The starting design is a 65-residue helical minibinder that lays its second helix across a Cytophagales protein annotated as cytochrome c, mono- and diheme variants.

Target sequence: MHIYIIKMRLNHYITIITIAATGFSFVAFQQKPKFDLKASIARGKEIYTVQCMTCHMEQGEGMEGVFPPLAKSDYLMADKKRSIQQVLHGVSGEIKVNGVTYNGEMAAIDLTDEEVSDVLNYVRNSWGNKGDAVKPEEAKAAR

Starting binder: DELRELIKEFRIKLIELIILLPKYEEVKRRGGEESKKEERELLIAINKVKRDLIIMMVMIKKMMQ

Computed backbone of the complex, before any changes:
Amino acid sequence: MHIYIIKMRLNHYITIITIAATGFSFVAFQQKPKFDLKASIARGKEIYTVQCMTCHMEQGEGMEGVFPPLAKSDYLMADKKRSIQQVLHGVSGEIKVNGVTYNGEMAAIDLTDEEVSDVLNYVRNSWGNKGDAVKPEEAKAAR
Amino acid sequence: DELRELIKEFRIKLIELIILLPKYEEVKRRGGEESKKEERELLIAINKVKRDLIIMMVMIKKMMQ
Repeated sequence: MHIYIIKMRLNHYITIITIAATGFSFVAFQQKPKFDLKASIARGKEIYTVQCMTCHMEQGEGMEGVFPPLAKSDYLMADKKRSIQQVLHGVSGEIKVNGVTYNGEMAAIDLTDEEVSDVLNYVRNSWGNKGDAVKPEEAKAAR
Repeated sequence: DELRELIKEFRIKLIELIILLPKYEEVKRRGGEESKKEERELLIAINKVKRDLIIMMVMIKKMMQ
């Protein structure tokens, strides 16, 4: 009788340990990766080089009166959602950046949601700018 | 006159864009790793032509005032 009680207890412990181990592995396996802002900024630099740098220049300085600066830009940093919409849909009309008026047009840029996130994370965190992450879901929502 | 020459240069630059865009679209459609370098180079070239057109448009508008 004592051996059967010990066997039943041991089997329950093995079953509980197995369920706990399986449950722990399953939960850990389902954990979504955290957004990596540093990696996003690094990818964003290449997108900036190809898509934006020709006009906004290597240091984000732009060209006064023609292409607005992105470096230390009050306009860029004031509204994250607007910046997303402007990449996706373009910019027209008069804007004021650091006290200077610009009245040019910027065409919409054909980028994926991840690419929009990456390039905006680069410009919003370069040249003295510091901004909260732009996530791909925000780009998707602004389409 | 100066305005007329600038408009002629603008038109020539616009023709460059018209030539580059179909090339870019074909390379982008083709895909593959070998095409990635060509795609990148064409896109940079297109963006340089777009920049030049914008600068010329600002100059033309200034001369027409």

Along that helix, Arg40, Leu43, Ile44 and Asn47 gather around target Val50, with Arg40 forming a salt bridge to target Glu46. Binder Lys48, Arg51, Ile54 and Ile55 continue past target Thr54 to a target loop bearing Phe67. From the binder's first helix, Lys28 pairs with target Asp110. All structures and binding effects here are computed, not measured, and may be mistaken.

Each mutant is compared with the parent sequence, the best binder so far, which stays in place unless a replacement is stated.

Asn47Thr and Lys48Thr replace an asparagine hydrogen-bonded to the backbone of target Val50 and a lysine resting on target Thr54. Carrying both, the binder is predicted to bind more weakly than the parent sequence. Thr47 bonds to target Thr54 instead, while Thr48 only grazes it. The new bond may not repay the lost contacts.

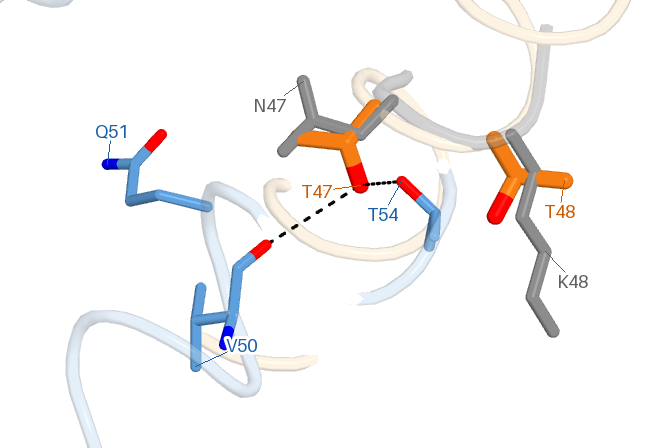
Asn47Thr and Lys48Thr near target Val50, Gln51 and Thr54, with old side chains gray, new ones orange and target residues blue. Each close-up shows one of several predicted models, with close polar atoms joined by dashes; some don't hold up in repeat predictions, and the text doesn't count them.

Arg40Gln and Ile54Met alter the partners of target Glu46 and Phe67, respectively. Their computed effect on binding is negative. Gln40 still meets target Val50 but loses the salt bridge, Met54 stays on target Phe67, and binder Val58 gains contact with target Val66. The missing charge pair is a plausible cause.

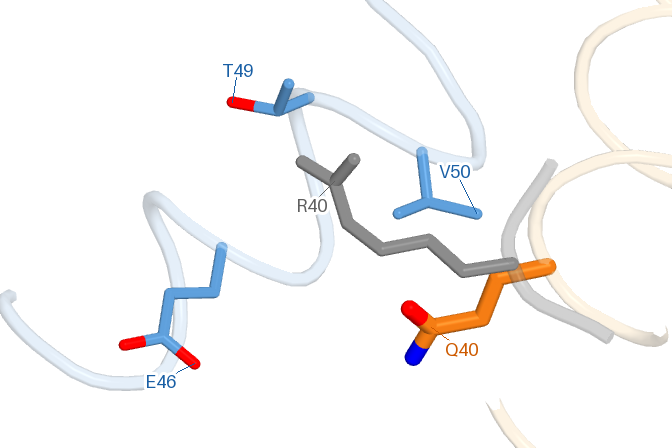
Arg40Gln beside target Glu46, Thr49 and Val50.

Arg40Leu removes the charge facing target Glu46, and Leu43Phe enlarges a side chain lying against target Val50 and Gln51. The pair is likely a major setback. The binder can no longer be placed reliably, so lost charge and crowding are only possible explanations.

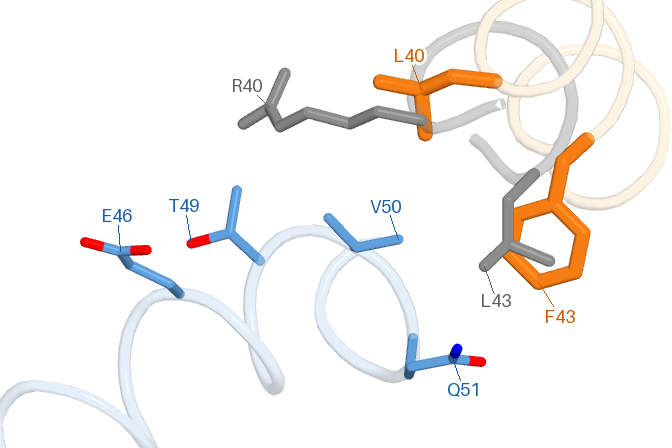
Leu43Phe and Arg40Leu with target Glu46, Val50 and Gln51.

Arg40Met and Asn47Val put nonpolar groups where the binder bonds to target Glu46 and the backbone of target Val50. In this model, they appear to leave it much worse at binding. No dependable arrangement emerges, perhaps because neither new side chain can make those polar bonds.

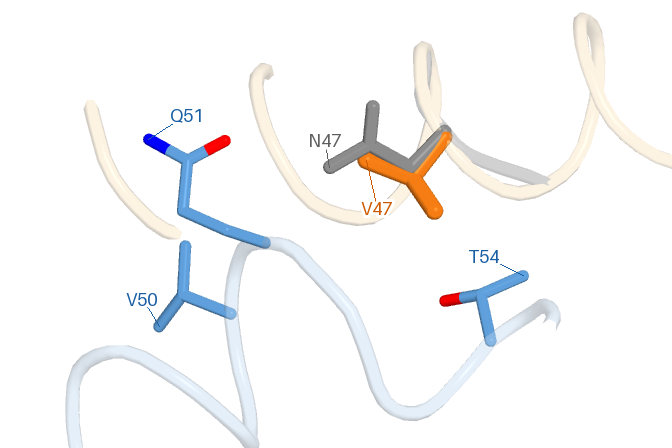
Asn47Val, overlaid on the parent's pose, near target Val50, Gln51 and Thr54.

Arg51Ser shortens a residue spanning target Thr54, Cys55 and Phe67, while Ile55Phe changes another neighbor of that phenylalanine. In this mutant, the modelled hold on the target is weaker. Ser51 and the backbone of binder Asn47 hydrogen-bond to target Thr54, Phe55 meets target Met63 and Val66, and binder Val58 also reaches that valine. Neither mutated residue now covers target Phe67, which may outweigh these gains.

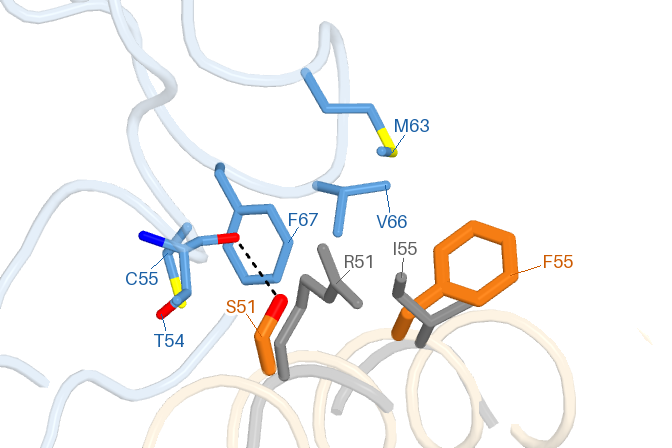
Arg51Ser and Ile55Phe among target Thr54, Cys55, Met63, Val66 and Phe67.

Ile54Ser trims a residue touching target Phe67, and Val58Phe enlarges one with no steady contact. With these mutations, the binder is expected to bind more strongly. Ser54 still touches target Phe67, and Phe58 lies over target Gly65 and Val66. Glycine leaves its backbone accessible, plausibly suiting a flat ring, though the serine may also contribute. This mutant becomes the parent sequence.

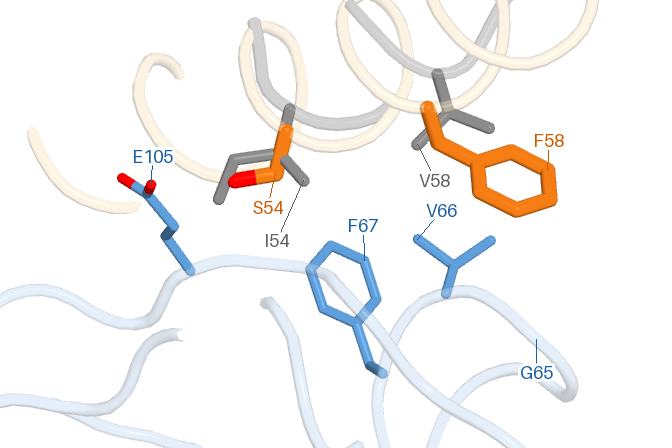
Ile54Ser and Val58Phe with target Gly65, Val66, Phe67 and Glu105.

Lys28Arg changes the partner of target Asp110. Alongside it, Arg51Val replaces the arginine across target Thr54, Cys55 and Phe67, which in this parent also bonds to the threonine's backbone. The predicted effect is strongly negative, and the binder's position becomes uncertain. Since position 28 keeps its charge, valine's short reach is the likelier cause.

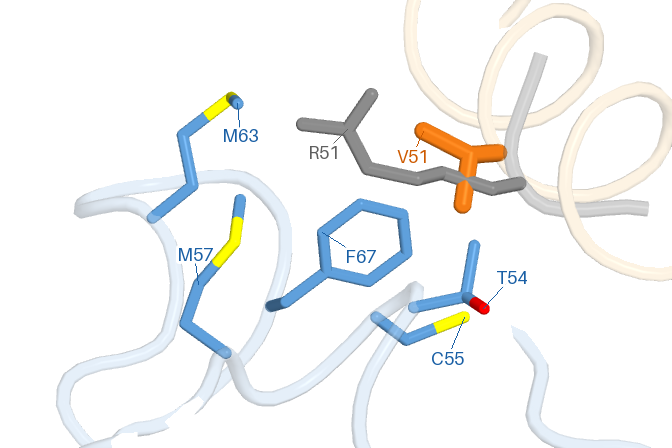
Arg51Val near target Thr54, Cys55 and Phe67.

Arg51Ile replaces the same arginine, while Phe58Tyr adds a hydroxyl to the ring over target Gly65 and Val66. Together they are likely a large step backward. The complex has no trustworthy geometry. Isoleucine lacks arginine's length and hydrogen-bond donors, but this mutant cannot separate the two mutations.

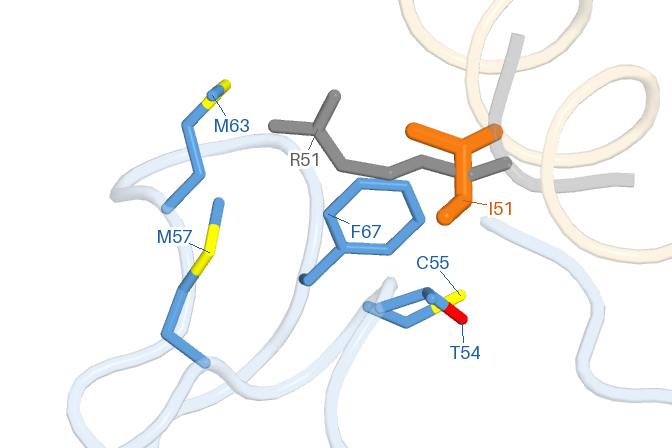
Arg51Ile near target Thr54, Cys55 and Phe67.

Arg40Phe and Leu43Tyr bring aromatic rings to the positions contacting target Glu46, Val50 and Gln51. As modelled, they leave the binder far poorer at binding. It finds no convincing placement, possibly because the salt bridge is gone and neighboring rings fit badly against the target helix.

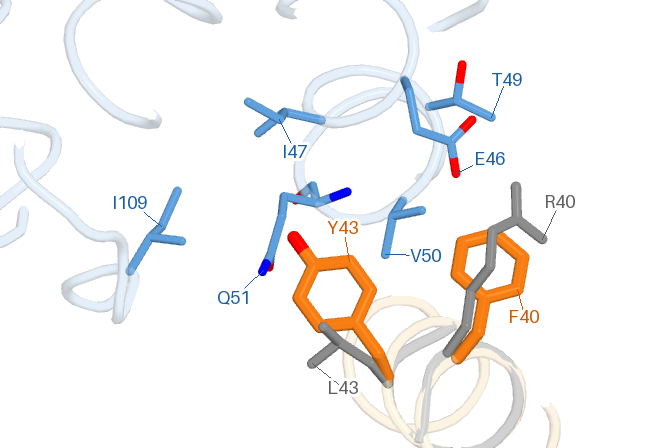
Leu43Tyr and Arg40Phe, overlaid on the parent's pose, with target Glu46, Val50 and Gln51.

Arg40Asp reverses the charge opposite target Glu46, and Leu43Gln makes the contact with target Val50 and Gln51 polar. In this mutant, predicted binding is much weaker than in the parent sequence. No clear binding mode remains. Repulsion between acids and poorer cover for the valine could both contribute.

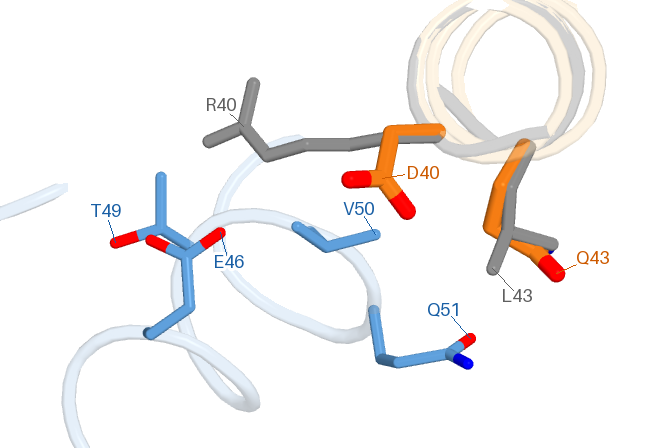
Arg40Asp and Leu43Gln, overlaid on the parent's pose, with target Glu46, Val50 and Gln51.

Asn47Phe and Arg51Ile replace the residues that hydrogen-bond to the target backbone at Val50 and Thr54. Carrying them, the binder is expected to bind far more weakly. Its placement is unresolved, conceivably because hydrocarbon side chains cannot supply the directional bonds that help align the helix.

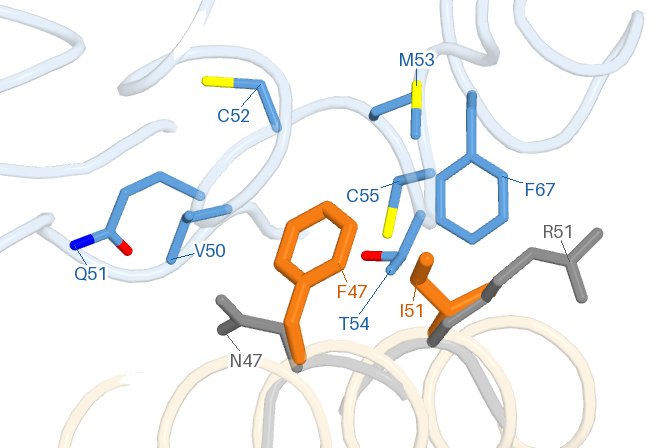
Arg51Ile and Asn47Phe, overlaid on the parent's pose, near target Val50, Thr54, Cys55 and Phe67.

Leu43Met changes the residue against target Val50 and Gln51, and Lys50Arg changes a binder residue that just brushes target Ala107. The computed effect on binding is positive. Both keep the same partners, so the contacts do not explain the gain, although flexible methionine might fit more comfortably. Both mutations join the parent sequence.

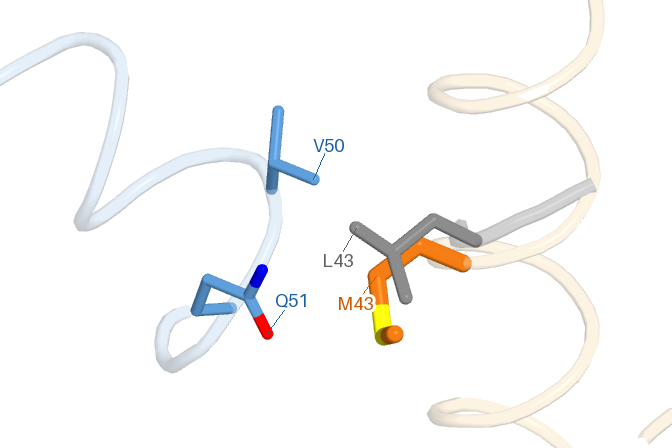
Leu43Met against target Val50 and Gln51.

Arg40Asp puts an acid opposite target Glu46, and Met57Lys adds a positive charge at a binder position without steady contact. The combination is likely a severe setback. No reliable complex results, suggesting that a distant lysine cannot make up for reversing a local charge pair.

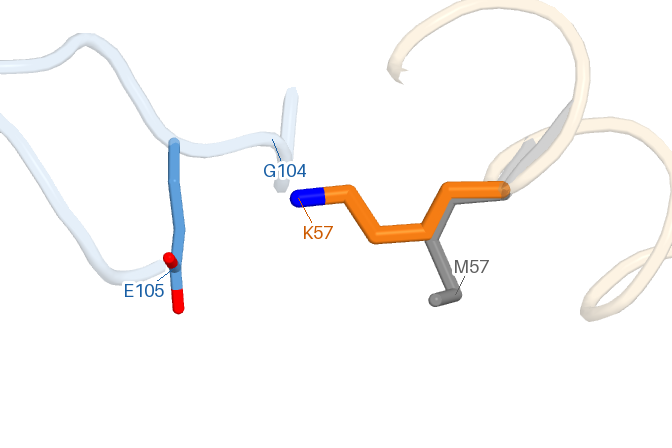
Met57Lys, overlaid on the parent's pose, near target Gly104 and Glu105.

Leu21Lys alters a first-helix residue with no lasting target contact, while Lys61Arg alters one hydrogen-bonded to the backbone of target Asn103. In this model, the binder appears no better or worse at binding. Lys21 remains unengaged and Arg61 keeps the bond, so either long, basic donor seems to serve. Neither mutation is kept.

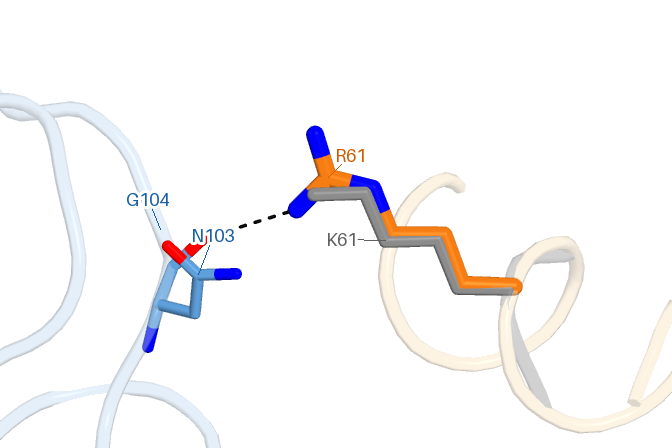
Lys61Arg beside target Asn103 and Gly104.

Arg40Trp replaces the arginine contacting target Glu46 and Val50, and Lys48Gln replaces the lysine on target Thr54. Here the predicted association is weaker than in the parent sequence. Trp40 retains the valine contact without the salt bridge, and Gln48 scarcely reaches the threonine. Either loss could account for the decline.

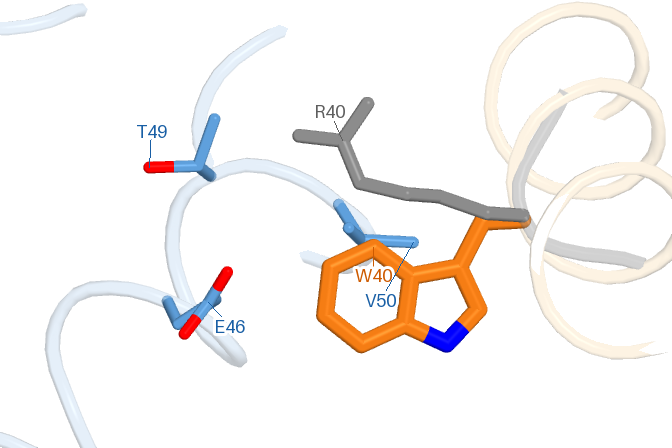
Arg40Trp beside target Glu46, Thr49 and Val50.

Met43Ser shrinks the residue on target Val50 and Gln51, and Ile55Leu reshapes one now touching target Met63 and Phe67. With both, the binder is predicted to be much weaker. Ser43 only skims its partners, whereas Leu55 keeps its own and adds target Val66. Binder Lys28 gains a bond to the backbone of target Asp110, but binder Glu25 also comes close to that acid. Lost packing at position 43 and this repulsion are plausible causes.

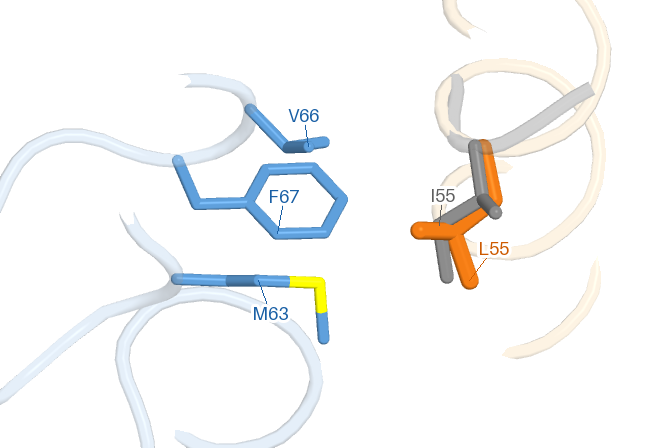
Ile55Leu among target Met63, Val66 and Phe67.

Arg40Asp changes the partner of target Glu46 again, now with Ile55Tyr at the contact with target Met63 and Phe67. The modelled effect is sharply negative. The binder has no well-defined position, as in the other Asp40 mutants. This points toward charge repulsion, though tyrosine's bulk may add to it.

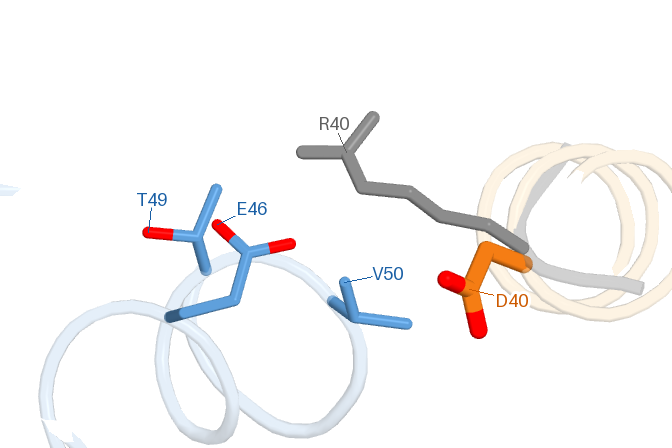
Arg40Asp, overlaid on the parent's pose, beside target Glu46, Thr49 and Val50.

Lys48His changes the residue on target Thr54, and Phe58Tyr changes the ring over target Gly65 and Val66. The pair is likely a wash and is not kept. Both new side chains preserve those contacts. Tyrosine's apparent acceptability here suggests that Arg51Ile drove the loss when those two were combined.

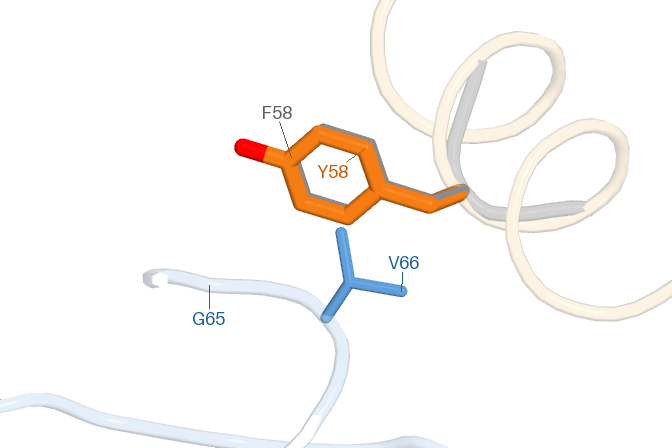
Phe58Tyr over target Gly65 and Val66.

The best design overall carries Leu43Met, Lys50Arg, Ile54Ser and Val58Phe. It is predicted to bind far better than the starting design, with a confidently modelled interface.

Final binder: DELRELIKEFRIKLIELIILLPKYEEVKRRGGEESKKEERELMIAINKVRRDLSIMMFMIKKMMQ

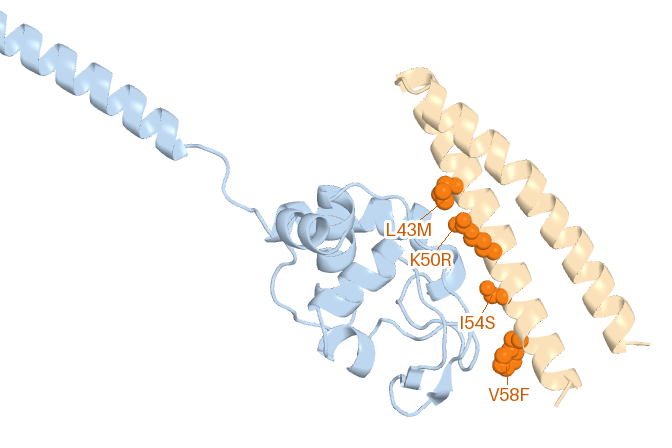
The final complex, with the target pale blue, the binder pale orange and side chains that differ from the start as orange spheres.

The predictions favor a helix that combines polar anchors with close packing, although paired mutations make each position's role an inference. Around target Val50, they favor binder Arg40 paired with target Glu46, a nonaromatic hydrophobic residue such as methionine at 43, and Asn47 bonded to the target backbone. Binder Ile44, never varied, completes that patch. In the middle, lysine or histidine at binder position 48 covers target Thr54, and the binder's long Arg51 reaches across target Thr54, Cys55 and Phe67.

Against the target loop from Met63 to Phe67, the favored binder combination is a small serine at 54, isoleucine at 55 and phenylalanine or tyrosine at 58. At the edges, binder Lys28 pairs with target Asp110, and lysine or arginine at 61 bonds to the backbone of target Asn103. The predictions argue against removing or reversing the charge at binder position 40, polar or aromatic residues at 43, giving up the backbone bond at 47, and shortening the side chain at 51.